Changes to a minibinder against UmuD

The target was protein UmuD from Pseudomonadota.

Target sequence: MGMARLSSVYAVEPRTAARVPFALTPVPAGFPSPAEEYLDRPLDFNELLILHPAATFAVRVAGDSMIGAGIYPGDIAVVDRALTATDGAIILAIVDGEFTIKRYRIKDGAAWLQPENENYKRIPLTEDCEFQVWGVIKNSIRMFA

Starting binder sequence: QRRKILNEIEKLKLLGLPEDADPDELKKVAREKLTEEEFEKAVEKAKRLFPEGEKLMYQLIAYMVLDKAVEKAQQ

Folding the sequences together gives this model.
Amino acid sequence: MGMARLSSVYAVEPRTAARVPFALTPVPAGFPSPAEEYLDRPLDFNELLILHPAATFAVRVAGDSMIGAGIYPGDIAVVDRALTATDGAIILAIVDGEFTIKRYRIKDGAAWLQPENENYKRIPLTEDCEFQVWGVIKNSIRMFA
Amino acid sequence: QRRKILNEIEKLKLLGLPEDADPDELKKVAREKLTEEEFEKAVEKAKRLFPEGEKLMYQLIAYMVLDKAVEKAQQ
């Protein structure tokens, strides 16, 4: 059973701007891009990742039920509680007393949680099951060894 | 009967809280809306679901009791 558990929780406290150079054109393998008149807009990771600082935290991903969406064990998922959980959103939720990260699906009055791994089955959200959305995940940060 | 899923901004508005309410404000309003038993159960739930010794437990408890108060207000 690949149940996703939370192994770490991180506060998000953007205290200063963290601007880095950001290339607008993908960098080719082995070579920098030729000089073009692209505007290099500074990338501020806090602005990129933290839309609602008072409602945002991060968790470390455990389990592999979302690898088809590019979320792997050991990743840091950024959870935003101020975003709306709509059809297709990836969410952190409590289902029957356990945290899980899944894609939320709504169609024709039915709701379910969709793993993004073919080894797992969808989880129907019936009126009898505990289901509580803790936040929407916009980003997952993979931590290479 | 599935209740409408609210985001944090909508939750805070429902309970009369500002968007920048801190954890103490969240807990205070939740205590006003919940019975003692309901509040303590939400606290114990947060402690069970998050790692032992979690430094952010103070904030995580605030989120959990807020969500319980919202759930009750939607009944």
């Amino acid at each position: 059973m690949g149940m996703a558990r939370l192994s770490s929780v991180y506060a998000v406290e953007p205290r200063t701007a963290a601007r880095v150079p950001f290339a607008l054109t993908p960098v080719p393998a082995g070579f920098p891009s030729p000089a073009e008149e692209y505007l290099d807009r500074p990338l501020d990771f806090n602005e990129l990742l933290i839309l609602h600082p008072a409602a945002t935290f991060a968790v470390r991903v455990a389990g592999d039920s979302m690898i088809g969406a590019g979320i792997y064990p050991g990743d840091i998922a950024v959870v935003d509680r101020a975003l709306t959980a709509t059809d297709g959103a990836i969410i952190l939720a409590i289902v029957d007393g356990e945290f899980t990260i899944k894609r939320y699906r709504i169609k024709d009055g039915a709701a379910w949680l969709q793993p993004e791994n073919e080894n797992y089955k969808r989880i129907p959200l019936t009126e009898d099951c505990e289901f509580q959305v803790w936040g929407v995940i916009k980003n997952s940060i993979r931590m290479f060894a | 009967q599935r209740r409408k899923i609210l985001n944090e901004i909508e939750k805070l508005k429902l309970l009369g809280l500002p968007e920048d309410a801190d954890p103490d404000e969240l807990k205070k309003v939740a205590r006003e809306k919940l019975t003692e038993e309901e509040f303590e159960k939400a606290v114990e739930k947060a402690k069970r679901l998050f790692p032992e010794g979690e430094k952010l437990m103070y904030q995580l408890i605030a989120y959990m009791v807020l969500d319980k108060a919202v759930e009750k207000a939607q009944q």

Nothing here was measured experimentally; all structures and binding effects are computational predictions.

1. The first trial put proline in place of the binder's Lys55, and predicted binding was comparable to that of the parent sequence, which was retained. Neither side chain made steady contact with the target from this loop position, which may explain why the more rigid proline was tolerated.

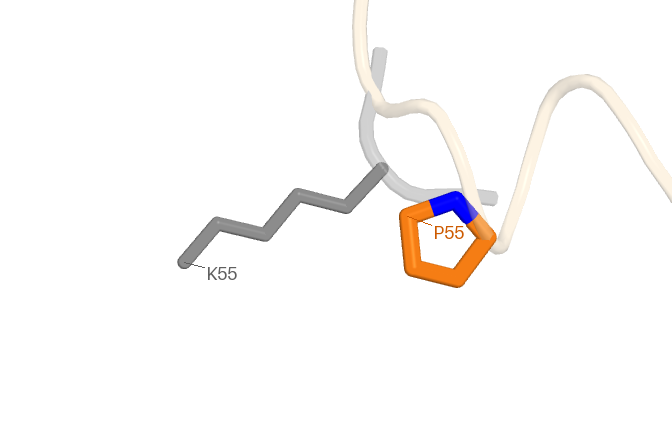
Proline in place of Lys55, with no target residue near enough to draw; in the close-ups, old side chains are gray, new ones orange and target residues blue. Each close-up shows one of several predicted models, with close polar atoms joined by dashes; some don't hold up in repeat predictions, and the text doesn't count them.

2. Against the parent sequence, tryptophan in place of Leu56 with aspartate in place of Tyr63 was predicted to make a far poorer binder. Leu56 had rested against target Val9, Tyr10 and Ala11. Tyr63, in the fourth helix, had lain against target Arg81 and Trp134 and hydrogen-bonded to the backbone of Ala54. The variant could not be placed reliably. Crowding by tryptophan or loss of the tyrosine ring could have been responsible.

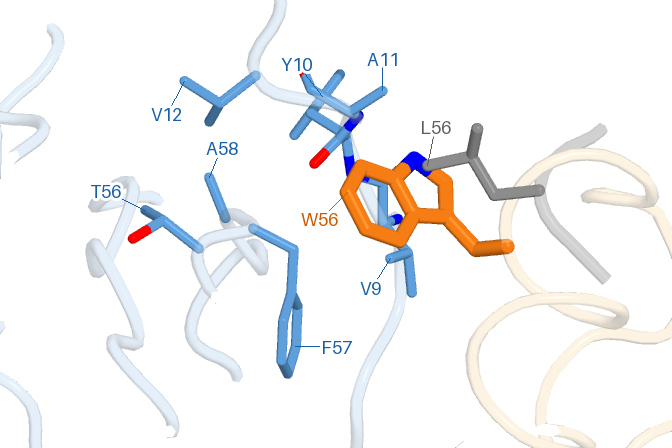
Tryptophan in place of Leu56, overlaid on the parent's pose, beside target Val9, Tyr10 and Ala11.

3. The variant with arginine in place of both Asn7 and Glu8 probably bound far worse. Asn7 had hydrogen-bonded to target Thr84 and the backbone of Ala82, while Glu8, in the first helix, had formed a salt bridge with target Arg81. The new binding arrangement was uncertain, but long, positive side chains would seem ill suited to a close-fitting site beside a target arginine.

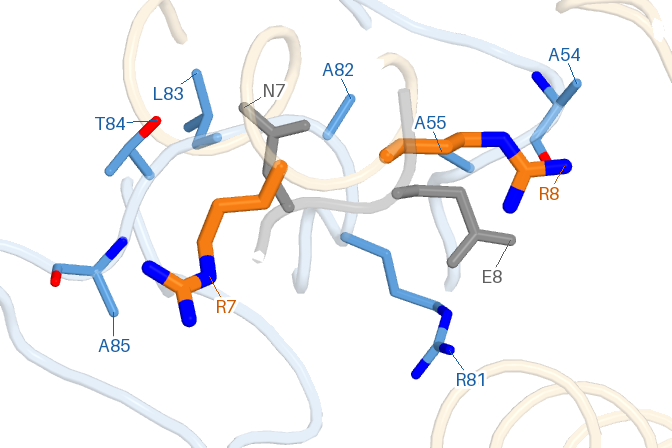
Arginine in place of Asn7 and Glu8, overlaid on the parent's pose, near target Arg81, Ala82 and Thr84.

4. A binder carrying phenylalanine in place of Ile5 and glycine in place of Lys45 underperformed the parent sequence in predicted binding. Ile5 had nestled against target Tyr104, Phe131 and Val133; Lys45 had touched target Ile94 and paired with Glu130. No dependable model of the complex emerged. The ring may have fitted poorly, or glycine may have cost the salt bridge and loosened the third helix.

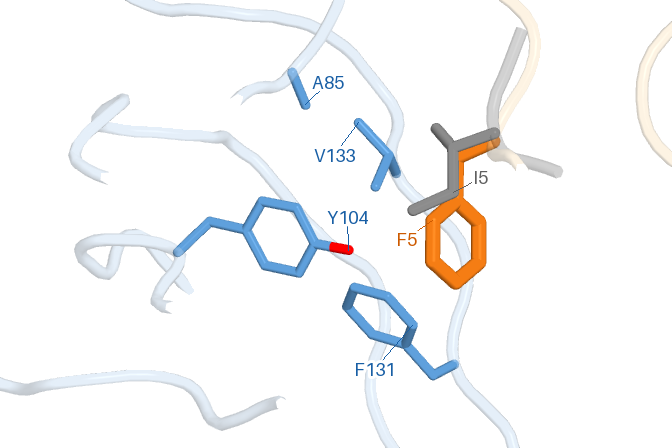
Phenylalanine in place of Ile5, with target Tyr104, Phe131 and Val133.

5. For valine in place of Leu49, the prediction was essentially no effect on binding, and the parent sequence stayed. Leucine had reached target Ile94 and Phe99, whereas the shorter valine reached only Phe99. The binder's Arg48 also lost its hydrogen bond to the backbone of target Gly97. Neither lost interaction appeared essential.

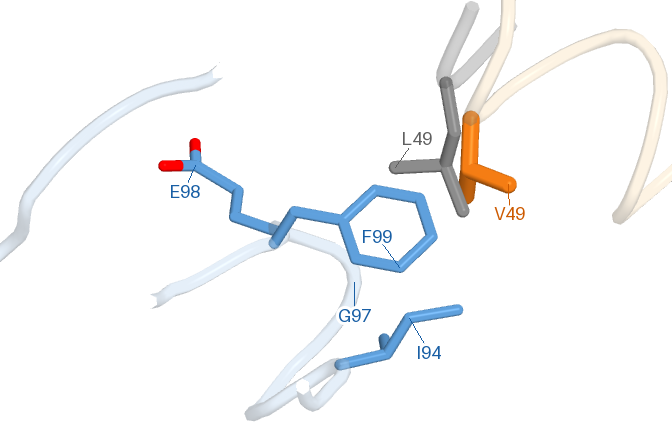
Valine in place of Leu49, with target Ile94, Gly97 and Phe99.

6. Once proline was introduced in place of Glu8 and threonine in place of Leu60, predicted binding became far weaker. Glu8 had shared a backbone-to-backbone hydrogen bond with target Arg81, and Leu60 had sat against target Val9 and Trp134. The variant's position was unresolved. Proline lacks a backbone NH and could have disturbed that bond, while the smaller, polar threonine may have covered the hydrophobic patch poorly.

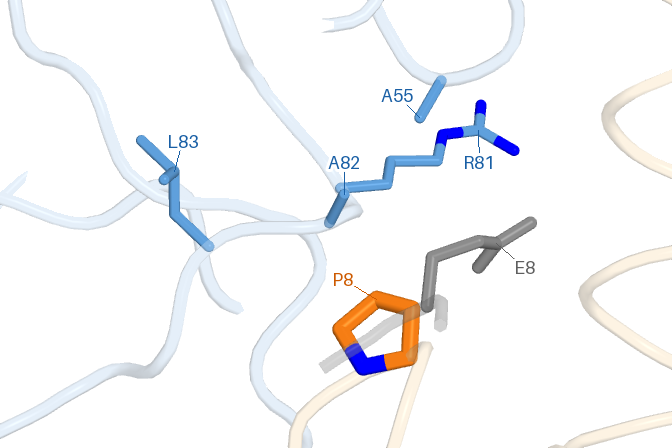
Proline in place of Glu8, near target Ala55, Arg81 and Ala82.

7. Asparagine in place of Tyr63 reduced predicted binding relative to the parent sequence and left no trustworthy model of the complex. As a lone change, it showed that this position mattered. Asparagine can form hydrogen bonds, but it presumably lacked both the reach to the backbone of target Ala54 and the broad ring that had lain against Arg81 and Trp134.

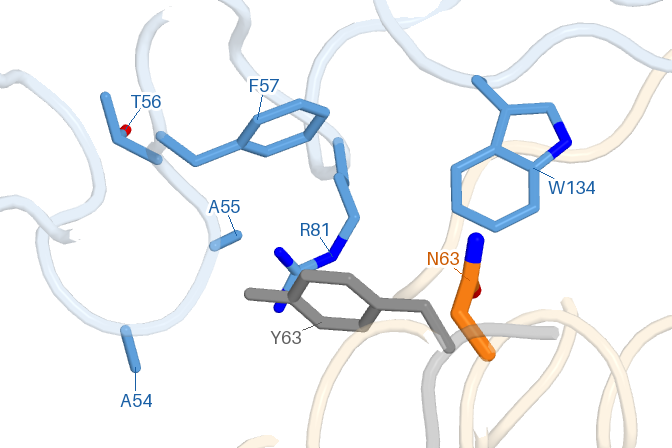
Asparagine in place of Tyr63, with target Ala54, Arg81 and Trp134.

8. Glutamine in place of Glu8 was predicted to make a better binder, and this variant became the parent sequence. The salt bridge with target Arg81 gave way to a neutral hydrogen bond, the backbone bond persisted, and contact with target Ala55 appeared. The binder's Gln1 lost a backbone hydrogen bond to target Glu127. Because binder Asp67 already paired with Arg81, a second negative charge may have been unnecessary, and an amide is easier to bury.

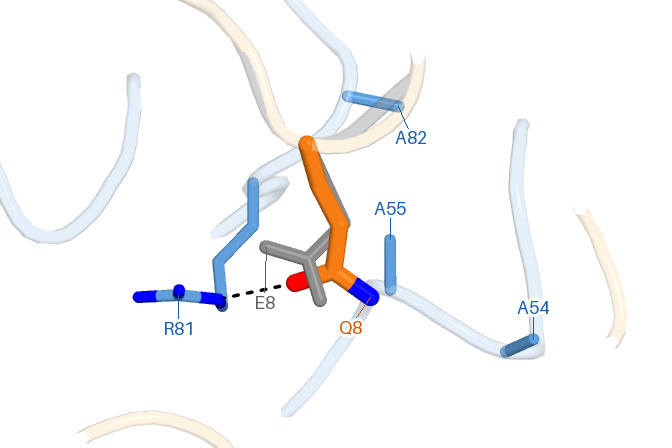
Glutamine in place of Glu8, with target Ala55 and Arg81.

9. With asparagine in place of Pro51 and glycine in place of Leu66, the variant probably bound far worse. Pro51 had leaned on target Val9, while Leu66 had only grazed Arg81. The new complex could not be modelled with confidence. Both changes added backbone flexibility, so they may have unsettled the fourth helix or the loop carrying binder Phe50, which had lain against target Leu6, Val9, Phe99 and Trp134.

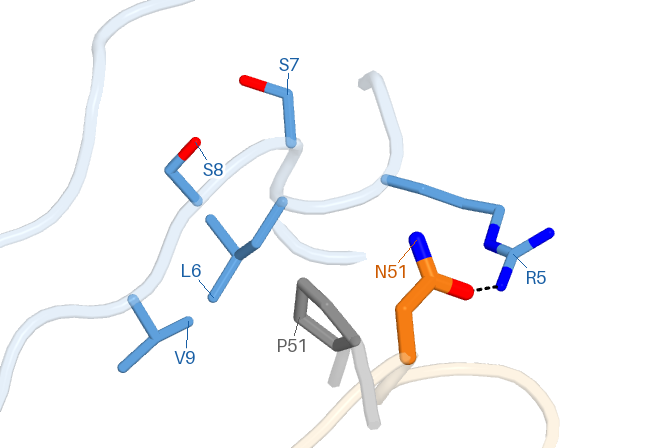
Asparagine in place of Pro51, beside target Ser7, Ser8 and Val9.

10. A binder carrying isoleucine in place of Asn7 and tyrosine in place of Pro51 fell far below the parent sequence in predicted binding, and its placement was unreliable. An isoleucine side chain could not have supplied Asn7's hydrogen bonds to target Ala82 and Thr84, and tyrosine replaced the compact proline next to target Val9. Either could have accounted for the loss.

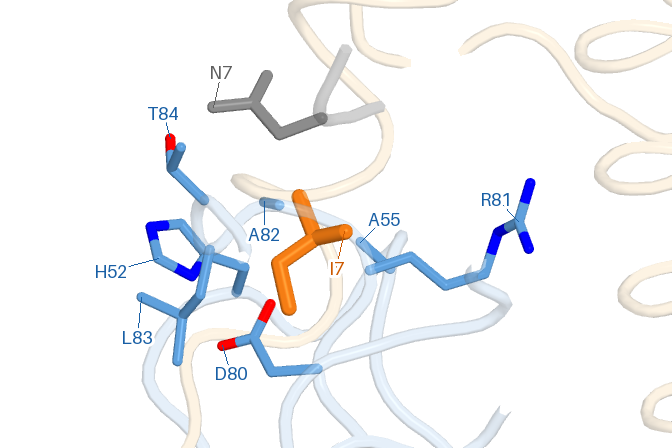
Isoleucine in place of Asn7, overlaid on the parent's pose, near target Ala82, Leu83 and Thr84.

11. For proline in place of Lys55 with glycine in place of Leu56, the prediction was enhanced binding, and both changes were carried forward. Leucine's contact with target Val9, Tyr10 and Ala11 shrank to glycine's brush with Ala11, while proline lightly touched that stretch. Binder Gln8 gained a hydrogen bond to the backbone of target Ala54, and binder Leu60 reached target Phe57. Proline alone had made little difference in the first trial, so the glycine or the pairing may have let the loop settle better.

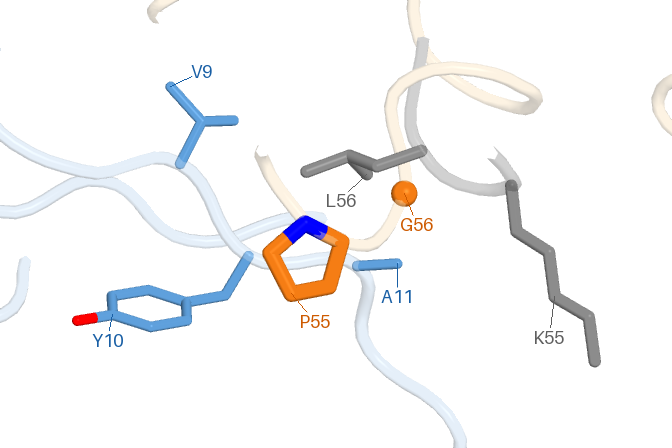
Proline in place of Lys55 and glycine in place of Leu56, with target Val9, Tyr10 and Ala11.

12. Once methionine stood in place of Asn7 and valine in place of Leu60, the binder was predicted to be far weaker. Methionine lay against target Ala82, Leu83 and Thr84 but made none of asparagine's hydrogen bonds. Valine kept contact with target Val9 and Trp134 but fell short of Phe57. The added nonpolar contact apparently did not offset these losses, whose separate costs were unknown.

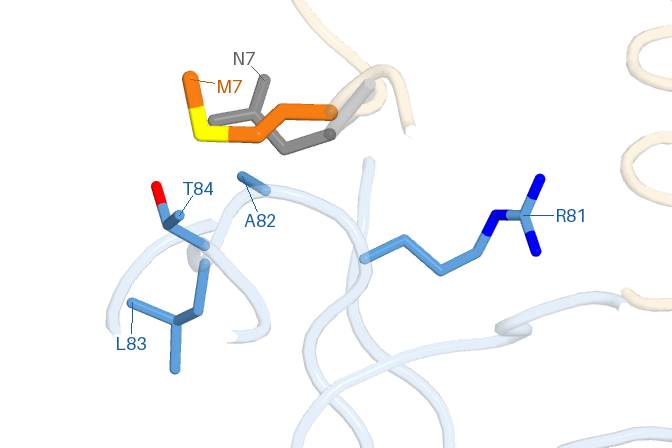
Methionine in place of Asn7, with target Ala82, Leu83 and Thr84.

13. Alanine in place of Leu49 with leucine in place of Gln59 left predicted binding comparable, so the parent sequence stayed. Like valine earlier, alanine kept target Phe99 and lost Ile94, which binder Lys45 and Met64 now touched. Gln59 had only skimmed the target, whereas leucine rested on Ala11 and Phe57; binder Leu60 meanwhile lost Phe57. Hydrophobic contact seemed to have been redistributed with little net gain.

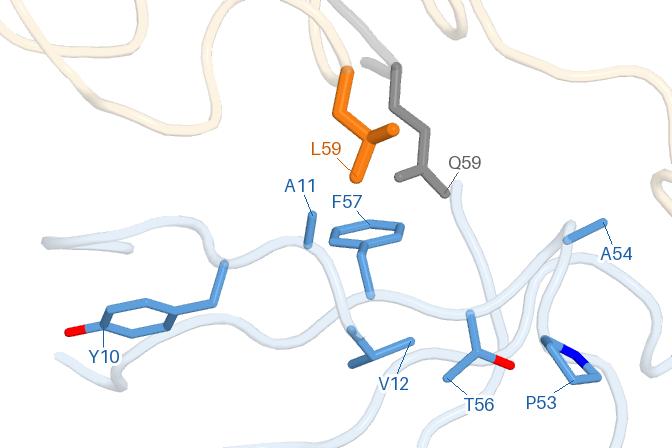
Leucine in place of Gln59, with target Ala11, Thr56 and Phe57.

14. Aspartate in place of Asn7 with phenylalanine in place of Met64 was predicted to give a poorer binder. Aspartate kept the hydrogen bond to target Thr84 but lost the one to the Ala82 backbone, plausibly because a carboxylate has no hydrogen to donate. Phenylalanine met target Trp134 as methionine had. However, binder Leu49 left target Ile94 and Phe99, and binder Gln8 lost its bond to Ala54, so a wider shift may have contributed.

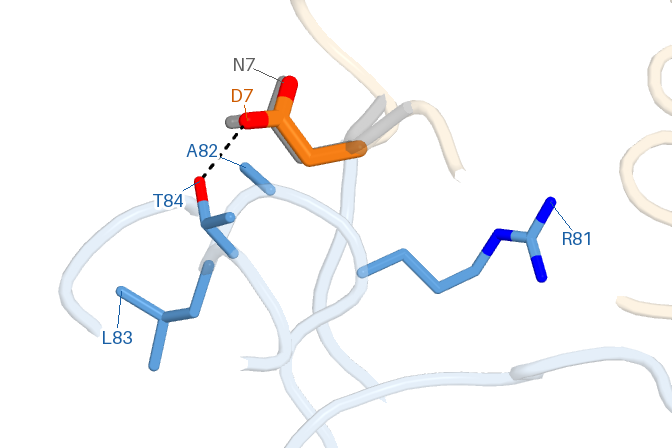
Aspartate in place of Asn7, with target Ala82 and Thr84.

15. The variant with asparagine in place of Gln8 probably bound about equally and was not adopted. The shorter amide kept the contact with target Ala55 and the hydrogen bonds to Arg81, but lost the bond to the Ala54 backbone. Binder Ile5 gained contact with target Tyr104. A neutral amide beside Arg81 seemed to matter more than its length.

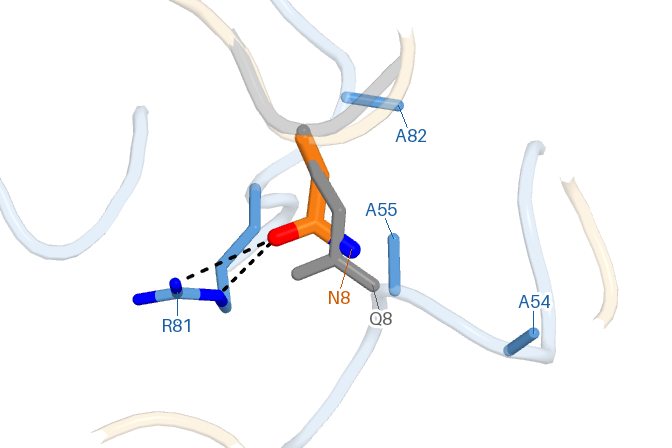
Asparagine in place of Gln8, with target Ala54, Ala55 and Arg81.

16. A binder carrying asparagine in place of Glu54 and valine in place of Asp67 greatly underperformed the parent sequence in predicted binding. Asparagine preserved the hydrogen bond to the backbone of target Val9, trading contact with Ser8 for Val9. Valine touched target Gln132 but lost aspartate's hydrogen bond to it and the salt bridge with Arg81. Binder Gln8 and Tyr63 also lost their bonds to target Ala54, although Ile5 gained contact with Tyr104 and Phe131. Losing aspartate seemed the likelier cause, but it was not tested alone.

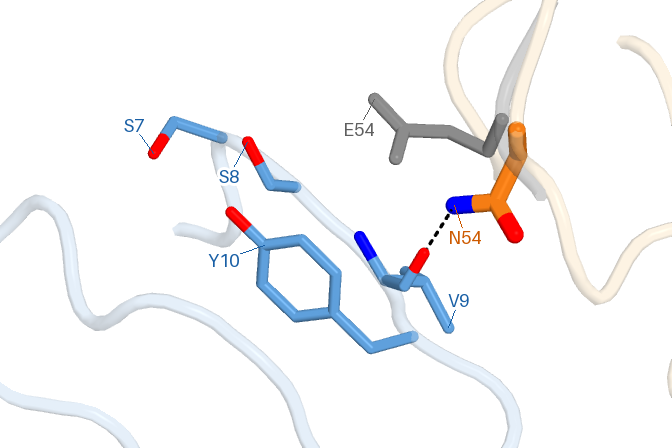
Asparagine in place of Glu54, with target Ser8 and Val9.

17. Once lysine was introduced in place of Ile9 and phenylalanine in place of Leu66, predicted binding became tighter, and both changes were kept. Lysine touched target Ala82 as isoleucine had, while phenylalanine lost leucine's faint contact with Arg81. Binder Ile5 and Pro55 gained contact with target Tyr104 and Tyr10, respectively, and binder Gln8 lost its bond to Ala54. These contacts did not clearly explain the gain.

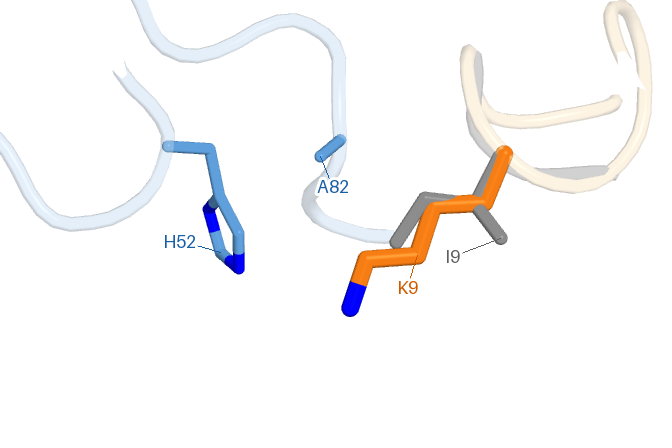
Lysine in place of Ile9, with target His52 and Ala82.

That variant was the best overall, with a confidently modelled interface and far better predicted binding than the start. It carried the new residues Gln8, Lys9, Pro55, Gly56 and Phe66.

Final binder sequence: QRRKILNQKEKLKLLGLPEDADPDELKKVAREKLTEEEFEKAVEKAKRLFPEGEPGMYQLIAYMVFDKAVEKAQQ

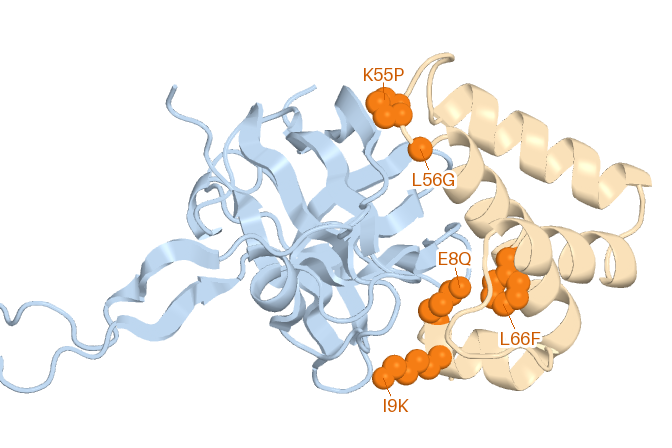
The final complex, with the target pale blue, the binder pale orange and the changed side chains as orange spheres.

The predictions favored a binder that combined polar contacts around target Arg81 with hydrophobic cover of Val9, Phe57, Phe99 and Trp134. On the polar side, that meant asparagine at binder position 7 for target Ala82 and Thr84, a neutral amide at position 8 for Arg81, and aspartate at position 67 for Arg81 and Gln132. Binder Tyr63 joined the two regions, supplying both a ring and a hydrogen bond to target Ala54.

The modelled hydrophobic contact came from binder Phe50 (never varied), Leu60 and Met64, with Ile5 against target Tyr104 and Val133. Position 49 tolerated smaller nonpolar side chains, and the loop at positions 55 and 56 did well with proline and glycine. The clearest thing to avoid was a short polar residue at position 63. The predictions also disfavored replacing Asn7, Pro51 or Asp67, shrinking Leu60, or putting arginine or proline at position 8, although that evidence came entirely from paired changes.